# A nanobody against the helix and strand edge of an Erythrobacteraceae protein

The site on this target, a short chain dehydrogenase-like proteobacteria domain-containing protein from Erythrobacteraceae, posed a mixed chemical problem. A helix presented aromatic and aliphatic side chains among polar ones, and beside it lay the edge of a strand, with acidic residues nearby. A binder had to cover the hydrophobic surface while offering partners to the polar groups that it removed from water.

Target sequence: MNNALVEVTGLPAAPIDAAAAFHRDFVDQIRRYAREGDVVVVFDHADHDHRAWRLAAVQELAREAAPHRVNGVEGEDVQQVSETLFYLQSASGVTGQLLELARTSD

Starting nanobody (VHH), 125 residues: QVQLQESGGGLVQAGGSLRLSCAASGHISSDDLMGWFRQAPGKEREFVGAINWGSGSASYADSVKDRFTISRDNAKNTVYLEMNNLKPEDTAVYYCAAQKIVTDSSGRLQAVAYWGQGTQVTVSS

The predicted pose of the binder on its target:
Amino acid sequence: MNNALVEVTGLPAAPIDAAAAFHRDFVDQIRRYAREGDVVVVFDHADHDHRAWRLAAVQELAREAAPHRVNGVEGEDVQQVSETLFYLQSASGVTGQLLELARTSD
Amino acid sequence: QVQLQESGGGLVQAGGSLRLSCAASGHISSDDLMGWFRQAPGKEREFVGAINWGSGSASYADSVKDRFTISRDNAKNTVYLEMNNLKPEDTAVYYCAAQKIVTDSSGRLQAVAYWGQGTQVTVSS
């Protein structure tokens, strides 16, 4: 039972530009993986004004991918990402969620 | 391939304690997680807690925080769940699990989970 990970890096700082770049550069890969199994999209932490477009994108990808799941996480800490993936292994009803991870300076 | 075998389940009175063990066959790397999940009749399987194999750092579900402790023994390739102050709502089949993050042959990152067969814990009032 596997979850494929898609690490999203290199997005522009402005939310509109970041959303455009995400759809241009990452969505096709996510769709390909989601046809074969569950996917987790890994975003870096970002200002709160990115949350709306990220959540909307994850929700639409999740609807298209059913019965496979698509979820997003916001955070770059490898341990926290790994723990979130572990939780998701048993959370069969969880899809279309964007989970913000704790910042490492805490 | 990793195979997991739980032991230590049983019947215990409310307020009591129980220790579960999970022996792994196969290599567990320092970056891997091991942990515990549980499933009560008619409910979905729920996360109980996890431990990073290398660091020993553990995390827990809110419902068991302060009552349950996860530890591991690297030499025995074993993870433990110490359950204290047990309540009837802790009654469930407890599953051991391991997770590896790997790169498959096509270069995709994958979170791969391995599961034990489960051990029954019953807490009587």

All structures and outcomes described here were computed, and none was measured in an experiment. Residues are numbered sequentially along each chain, without an antibody numbering scheme.

In the starting complex, the binder's Leu33, Phe37, Ala50, Ala97 and Gln99 surrounded Phe86 on the target helix, while CDR3 paired its backbone with the target's N-terminal segment. Each mutant was made from the best design so far, called the template, and compared with it.

## The strand edge and the rim of the helix

With Leu109 to Tyr in CDR3, the predicted bond with the target was weaker than in the template. Leucine had both packed against target Leu5 and formed a backbone hydrogen bond with it. Tyrosine kept only the hydrogen bond, which suggested that the large ring was a poorer fit beside the strand.

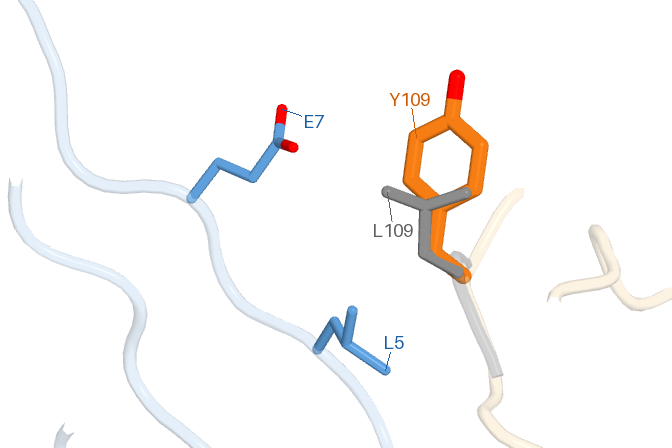
Leu109 to Tyr beside target Leu5 and Glu7, with the old side chain gray, the new one orange and the target's residues blue. The close-ups each come from a single predicted structure, whose polar contacts are dashed; the text counts only contacts that most of the models share.

For Asn52 to Ser in CDR2, computed binding was essentially unaltered, and the template was retained. Asparagine had rested against target Gln79 and hydrogen-bonded to it, whereas the shorter serine scarcely reached it. That contact apparently contributed little, as is common for polar groups that water can satisfy equally well.

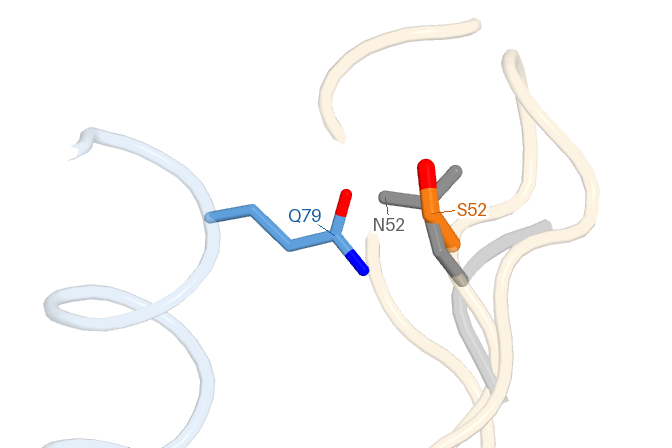
Asn52 to Ser, with target Gln79.

Leu33 to Asn in CDR1 was a large loss for predicted binding. Leucine had lain across target Ser82, Glu83 and Phe86. Asparagine kept the Phe86 contact and hydrogen-bonded to target Gln79, and binder Ser59 gained a bond to target Glu83. However, binder Gln99 lost its bonds to the target's Ser82 side chain and Phe86 backbone. The new polar contacts seemed a poor exchange for those bonds and for hydrophobic cover of the helix.

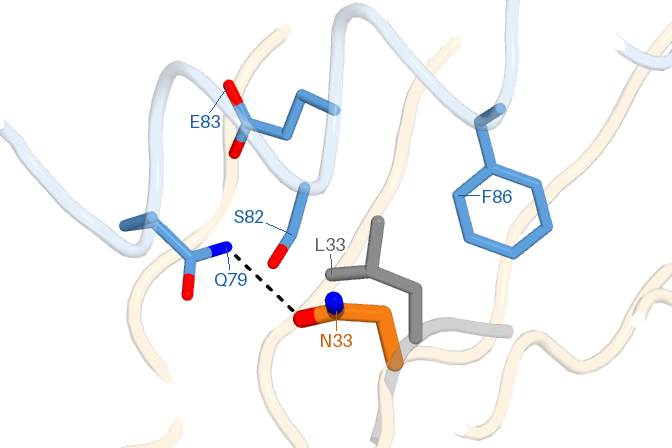
Leu33 to Asn, with target Gln79, Ser82, Glu83 and Phe86.

## CDR3 across the helix and strand

Should Gln99 be changed to Trp, the prediction was that recognition of the target would deteriorate sharply. Glutamine had hydrogen-bonded to the backbone of target Ser82 and Phe86 and to the side chains of Ser82 and Gln89, while touching Leu85 and Phe86. The mutant could not be placed reliably on the target. A bulky indole, lacking the amide's acceptor oxygen, probably could neither fit this space nor reproduce those bonds.

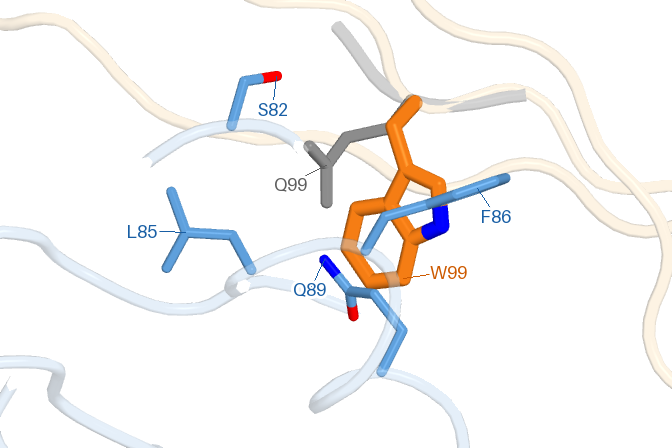
Gln99 to Trp, laid onto the template's pose, with target Ser82, Leu85, Phe86 and Gln89.

The form carrying both Ala97 to Gln and Arg108 to Tyr was modelled to grip the target far less tightly. Binder Ala97 had sat against target Phe86, and Arg108 had leaned on target Tyr33 while forming a salt bridge with Glu36. No dependable binding arrangement emerged. Crowding near Phe86 and loss of the charge pair were both plausible causes, which this mutant could not separate.

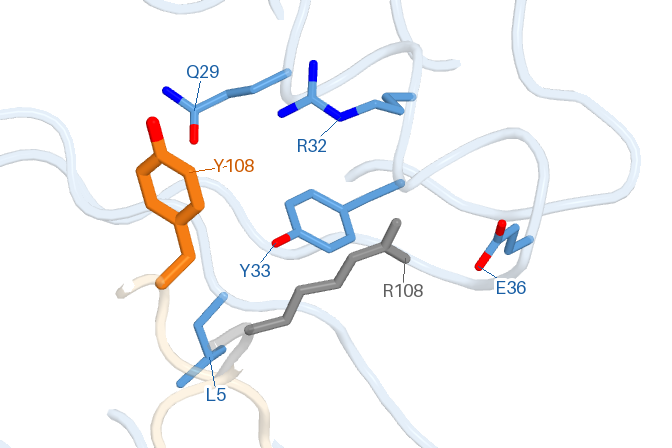
Arg108 to Tyr, with target Leu5, Gln29, Arg32, Tyr33 and Glu36.

The model indicated that Leu109 to Tyr together with Ala111 to Val greatly weakened the interface. Both positions kept their backbone bonds to the target strand, and this time tyrosine did contact target Leu5. Valine retained alanine's contact with target Leu85 and added packing against Asn3 and Leu5, but the backbone bond to target Gln89 disappeared. Binder Gln99 also lost its bonds to the side chains of target Ser82 and Gln89. Because the tyrosine alone had cost less, the branched valine probably added to the damage by disturbing how CDR3 sat against the helix.

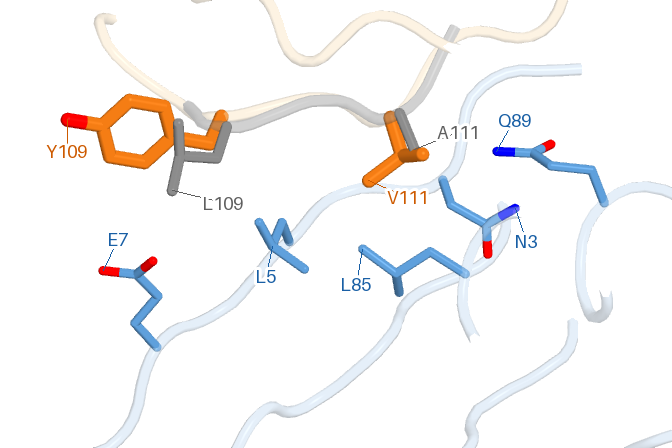
Leu109 to Tyr and Ala111 to Val, with target Asn3, Leu5, Glu7, Leu85 and Gln89.

## CDR1 beside the target's Phe86

In the Gly35 to Leu mutant, the bond with the target was predicted to be far weaker than in the template. Glycine had only grazed target Phe86, yet with leucine the binder found no well-defined position. The absence of a side chain here may have been what left room for the target's ring.

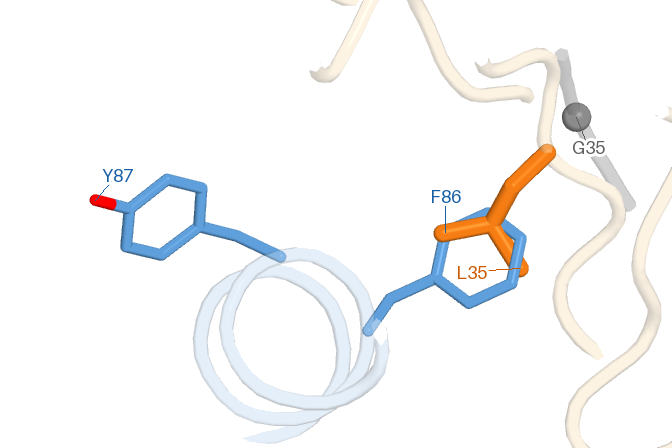
Gly35 to Leu, laid onto the template's pose, with target Phe86 and Tyr87.

The computed result for Met34 to Ile was about the same binding, and the replacement was not kept. Both residues made only marginal contact with target Phe86. This position usually faces the core of a nanobody, so an exchange of hydrophobic side chains could plausibly leave the binding surface alone.

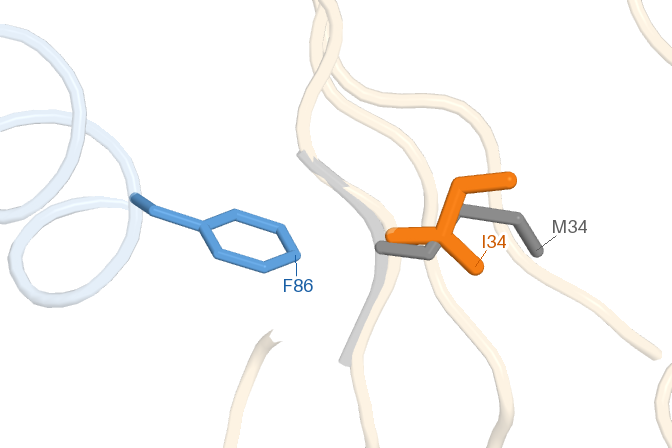
Met34 to Ile, with target Phe86.

## CDR3 along the target's N-terminus

Ala113 to Gly was roughly neutral for predicted binding and was not carried forward. The backbone hydrogen bond with target Met1 survived, while packing against target Gln89 went with the methyl group. Binder Asn52 also stopped packing against target Gln79. Neither lost contact appeared to bear much load.

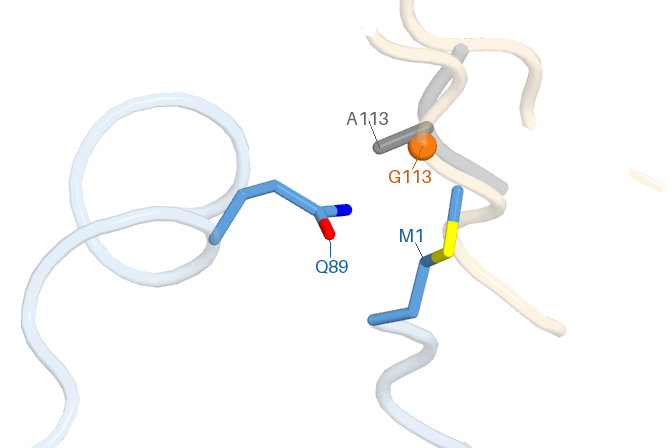
Ala113 to Gly, with target Met1 and Gln89.

Were Gln110 changed to Ile, recognition was expected to continue much as before, so the template stood. Glutamine had touched target Ala4, and isoleucine touched both Ala4 and Asn2. The additional contact brought no evident benefit, suggesting that this spot offered little reward for hydrophobicity.

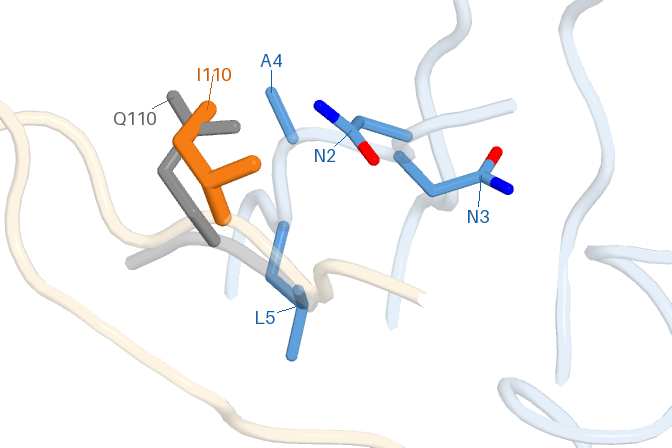
Gln110 to Ile, with target Asn2, Asn3, Ala4 and Leu5.

The Leu109 to Lys form was predicted to grip the target more tightly, and it became the template. Lysine gave up leucine's packing against target Leu5 but preserved the backbone bond and formed a salt bridge with target Glu7. Binder Arg108 also gained contact with target Ala4. Side chains two apart on a strand point the same way, so a long, flexible cation opposite Leu5 was well placed to reach Glu7. That likely explained its advantage over both leucine and tyrosine.

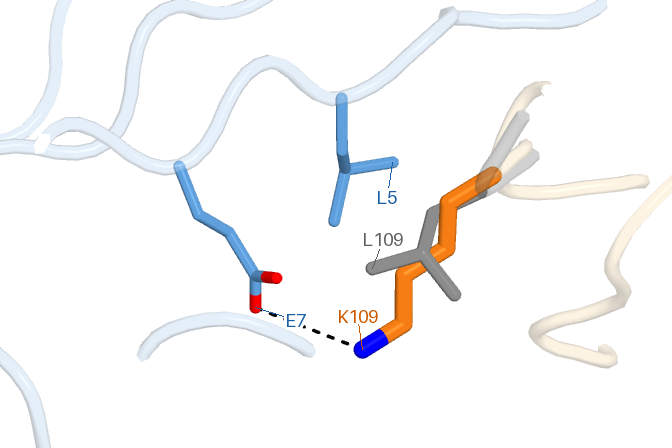
Leu109 to Lys, with target Leu5 and Glu7.

According to the model, Asp32 to Tyr combined with Gln110 to Lys weakened the interface. Binder position 32 had no persistent target contact with either side chain. Lys110 lost glutamine's packing against target Ala4 and merely brushed Asn3, Ala4 and Leu5, although binder Ile101 gained contacts with target Leu5 and Leu85. These shifts did not clearly explain the decline or assign it to either replacement.

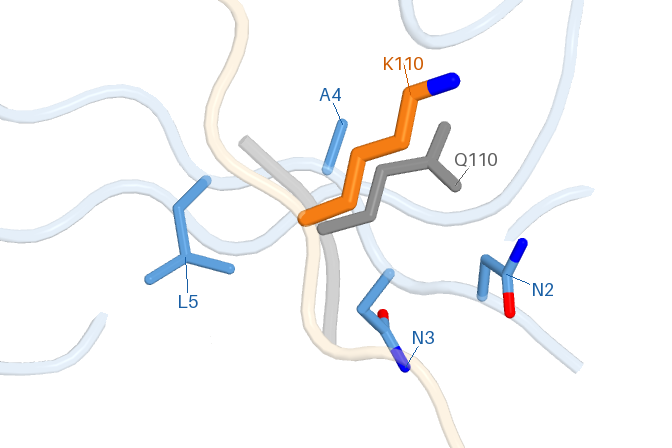
Gln110 to Lys, with target Asn2, Asn3, Ala4 and Leu5.

## CDR1 and CDR2 on the helix face

With Leu33 to Val and Gly35 to Asp, the modelled bond with the target was weaker than in the template. The binder adopted a different pose, in which Val33 met target Tyr87, Ser90 and Ala91 in place of leucine's partners Ser82, Glu83 and Phe86. Asp35 made no lasting contact, where glycine had skimmed Phe86. A shorter hydrophobic side chain, a charge near the aromatic ring, or both could have disfavored the original arrangement.

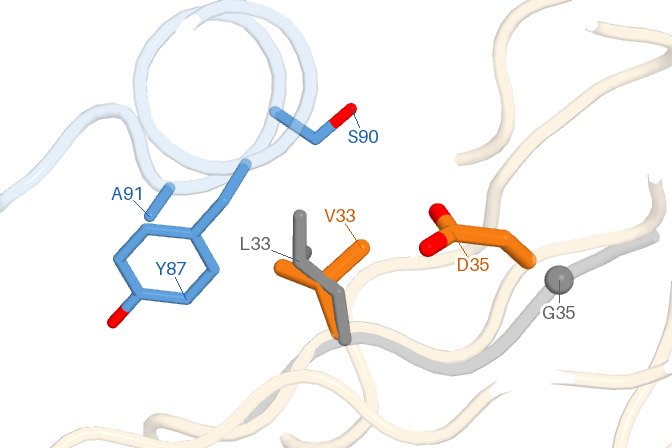
Leu33 to Val and Gly35 to Asp, with the old binder laid onto the new pose beside target Tyr87, Ser90 and Ala91.

Much weaker binding was computed for Gly35 to Asp paired with Asn52 to Gly. In the template, these positions had lain near target Phe86 and against Gln79, respectively, but the mutant's placement was too uncertain to assign contacts. Every mutant with a side chain at position 35 had fared poorly, which cast suspicion on the aspartate, although a more flexible CDR2 could also have contributed.

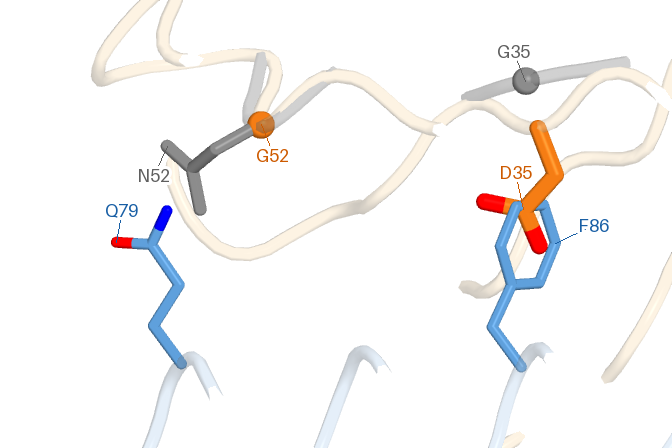
Gly35 to Asp and Asn52 to Gly, laid onto the template's pose, with target Gln79 and Phe86.

Asn52 to Arg was a gain for predicted binding and joined Lys109 in the template. Asparagine had by then only packed against target Gln79, whereas arginine hydrogen-bonded to that residue's backbone and side chain and to target Ser82. Binder Ser59 gained a bond to target Glu83, and binder Ile101 and Ala111 gained contacts with target Val78 and Leu5, respectively. Packing was lost between binder Phe47 and target Phe86, and between binder Gln110 and target Ala4. Arginine's reach and multiple donors probably let it engage the helix as neither asparagine nor serine could.

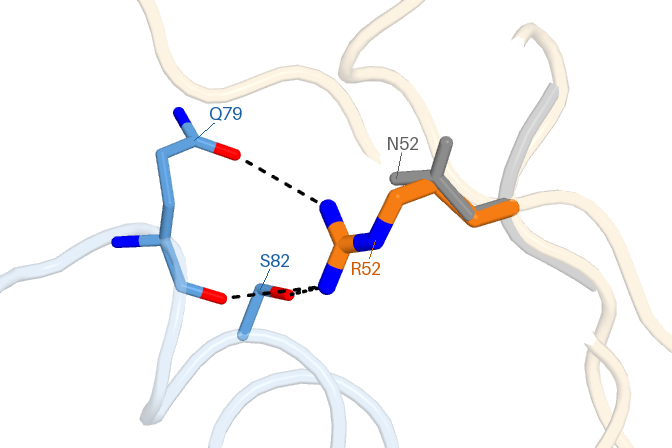
Asn52 to Arg, with target Gln79 and Ser82.

## CDR3 and the polar side chains around it

With Gln110 changed to Asp and Ala113 to Val, recognition was predicted to improve, and both replacements entered the template. Asp110 packed against target Ala4, which glutamine had come to touch only lightly. Val113 stayed against target Gln89, while its backbone bond moved from target Met1 to Asn2. In the binder's framework, Phe37 gained contact with target Gln89, Phe47 returned to Phe86, and Arg45 exchanged packing on Ser90 for a bond to the Gln89 backbone. Binder Ser59 lost its bond to target Glu83, and binder Gln99 its contact with Leu85. The benefit may have come from closer seating of the framework, but neither replacement could be credited alone.

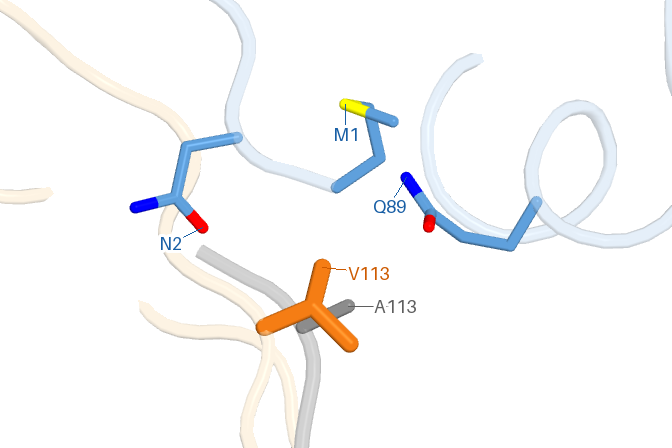
Ala113 to Val, with target Met1, Asn2 and Gln89.

In the model, Arg108 to Tyr by itself weakened the interface. Tyrosine kept the contact with target Tyr33 and touched Ala4, but could not form arginine's salt bridge with Glu36. Binder Asp110 shifted from target Ala4 to Asn2, and binder Ala111 gained contact with target Leu85. Packing apparently did not compensate for the missing charge pair.

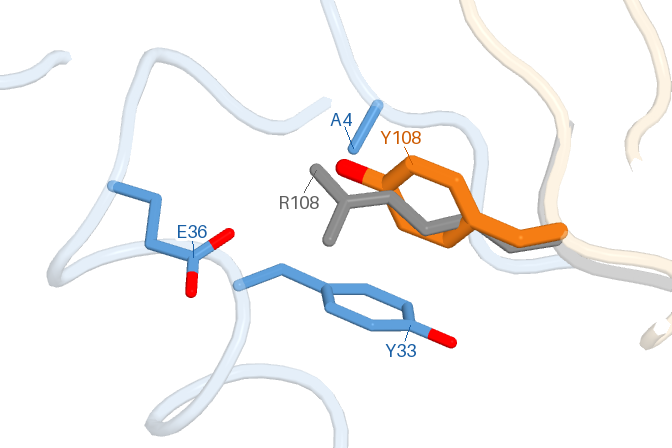
Arg108 to Tyr, with target Ala4, Tyr33 and Glu36.

In the Gln99 to Ser mutant, the predicted bond with the target was far weaker than in the template. Serine still touched target Phe86, as binder Val113 now did too, but glutamine's hydrogen bonds to the backbone of target Ser82 and Phe86 were gone. With both a larger and a smaller residue faring badly, this position seemed to depend on glutamine's combination of length and hydrogen-bonding groups.

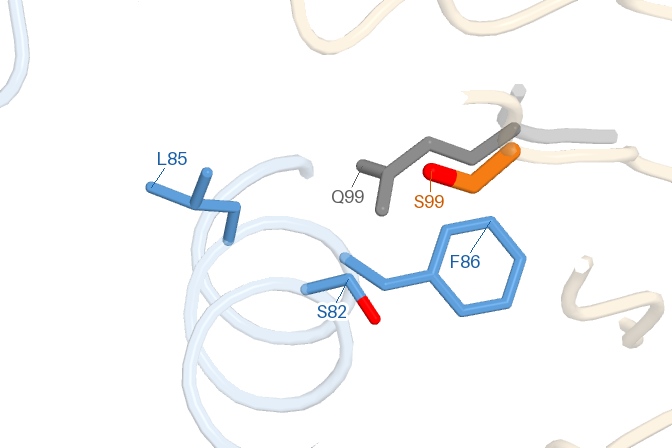
Gln99 to Ser, with target Ser82, Leu85 and Phe86.

## The interface as a whole

The best design carried Asn52 to Arg, Leu109 to Lys, Gln110 to Asp and Ala113 to Val. It was predicted to bind far better than the starting nanobody. Its interface was modelled with confidence and also included a salt bridge from binder Arg52 to target Glu83.

Final sequence: QVQLQESGGGLVQAGGSLRLSCAASGHISSDDLMGWFRQAPGKEREFVGAIRWGSGSASYADSVKDRFTISRDNAKNTVYLEMNNLKPEDTAVYYCAAQKIVTDSSGRKDAVVYWGQGTQVTVSS

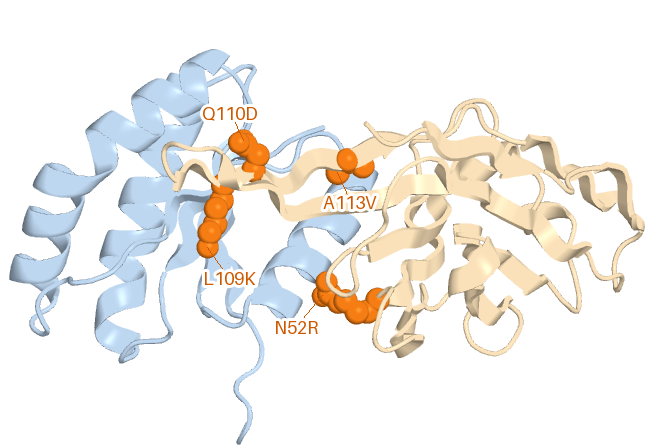
The whole final complex, with the target pale blue, the binder pale orange and the side chains that differ from the start as orange spheres.

The predictions favored a largely hydrophobic enclosure for target Phe86, built from binder Leu33, Phe37 and Phe47 with small residues at Gly35, Ala50 and Ala97. They favored binder Gln99 for bonding to the helix, and a CDR3 backbone paired with the target strand through positions 109 and 111. Around that center, they preferred long, positive side chains where a target acid was within reach: Arg52 for Glu83, Arg108 for Glu36 and Lys109 for Glu7. Binder Asp110 and Val113 were supported only as a pair.

The changes to avoid in the binder were a polar residue in place of Leu33, a side chain at position 35, a much larger or smaller residue at 99, and tyrosine at 108 or 109. Added bulk at 97 or 111 was also suspect, though seen only in double mutants. Extra packing alone was an unreliable guide, and the predictions favored designs that matched the target's surrounding charges while preserving the fit around its Phe86.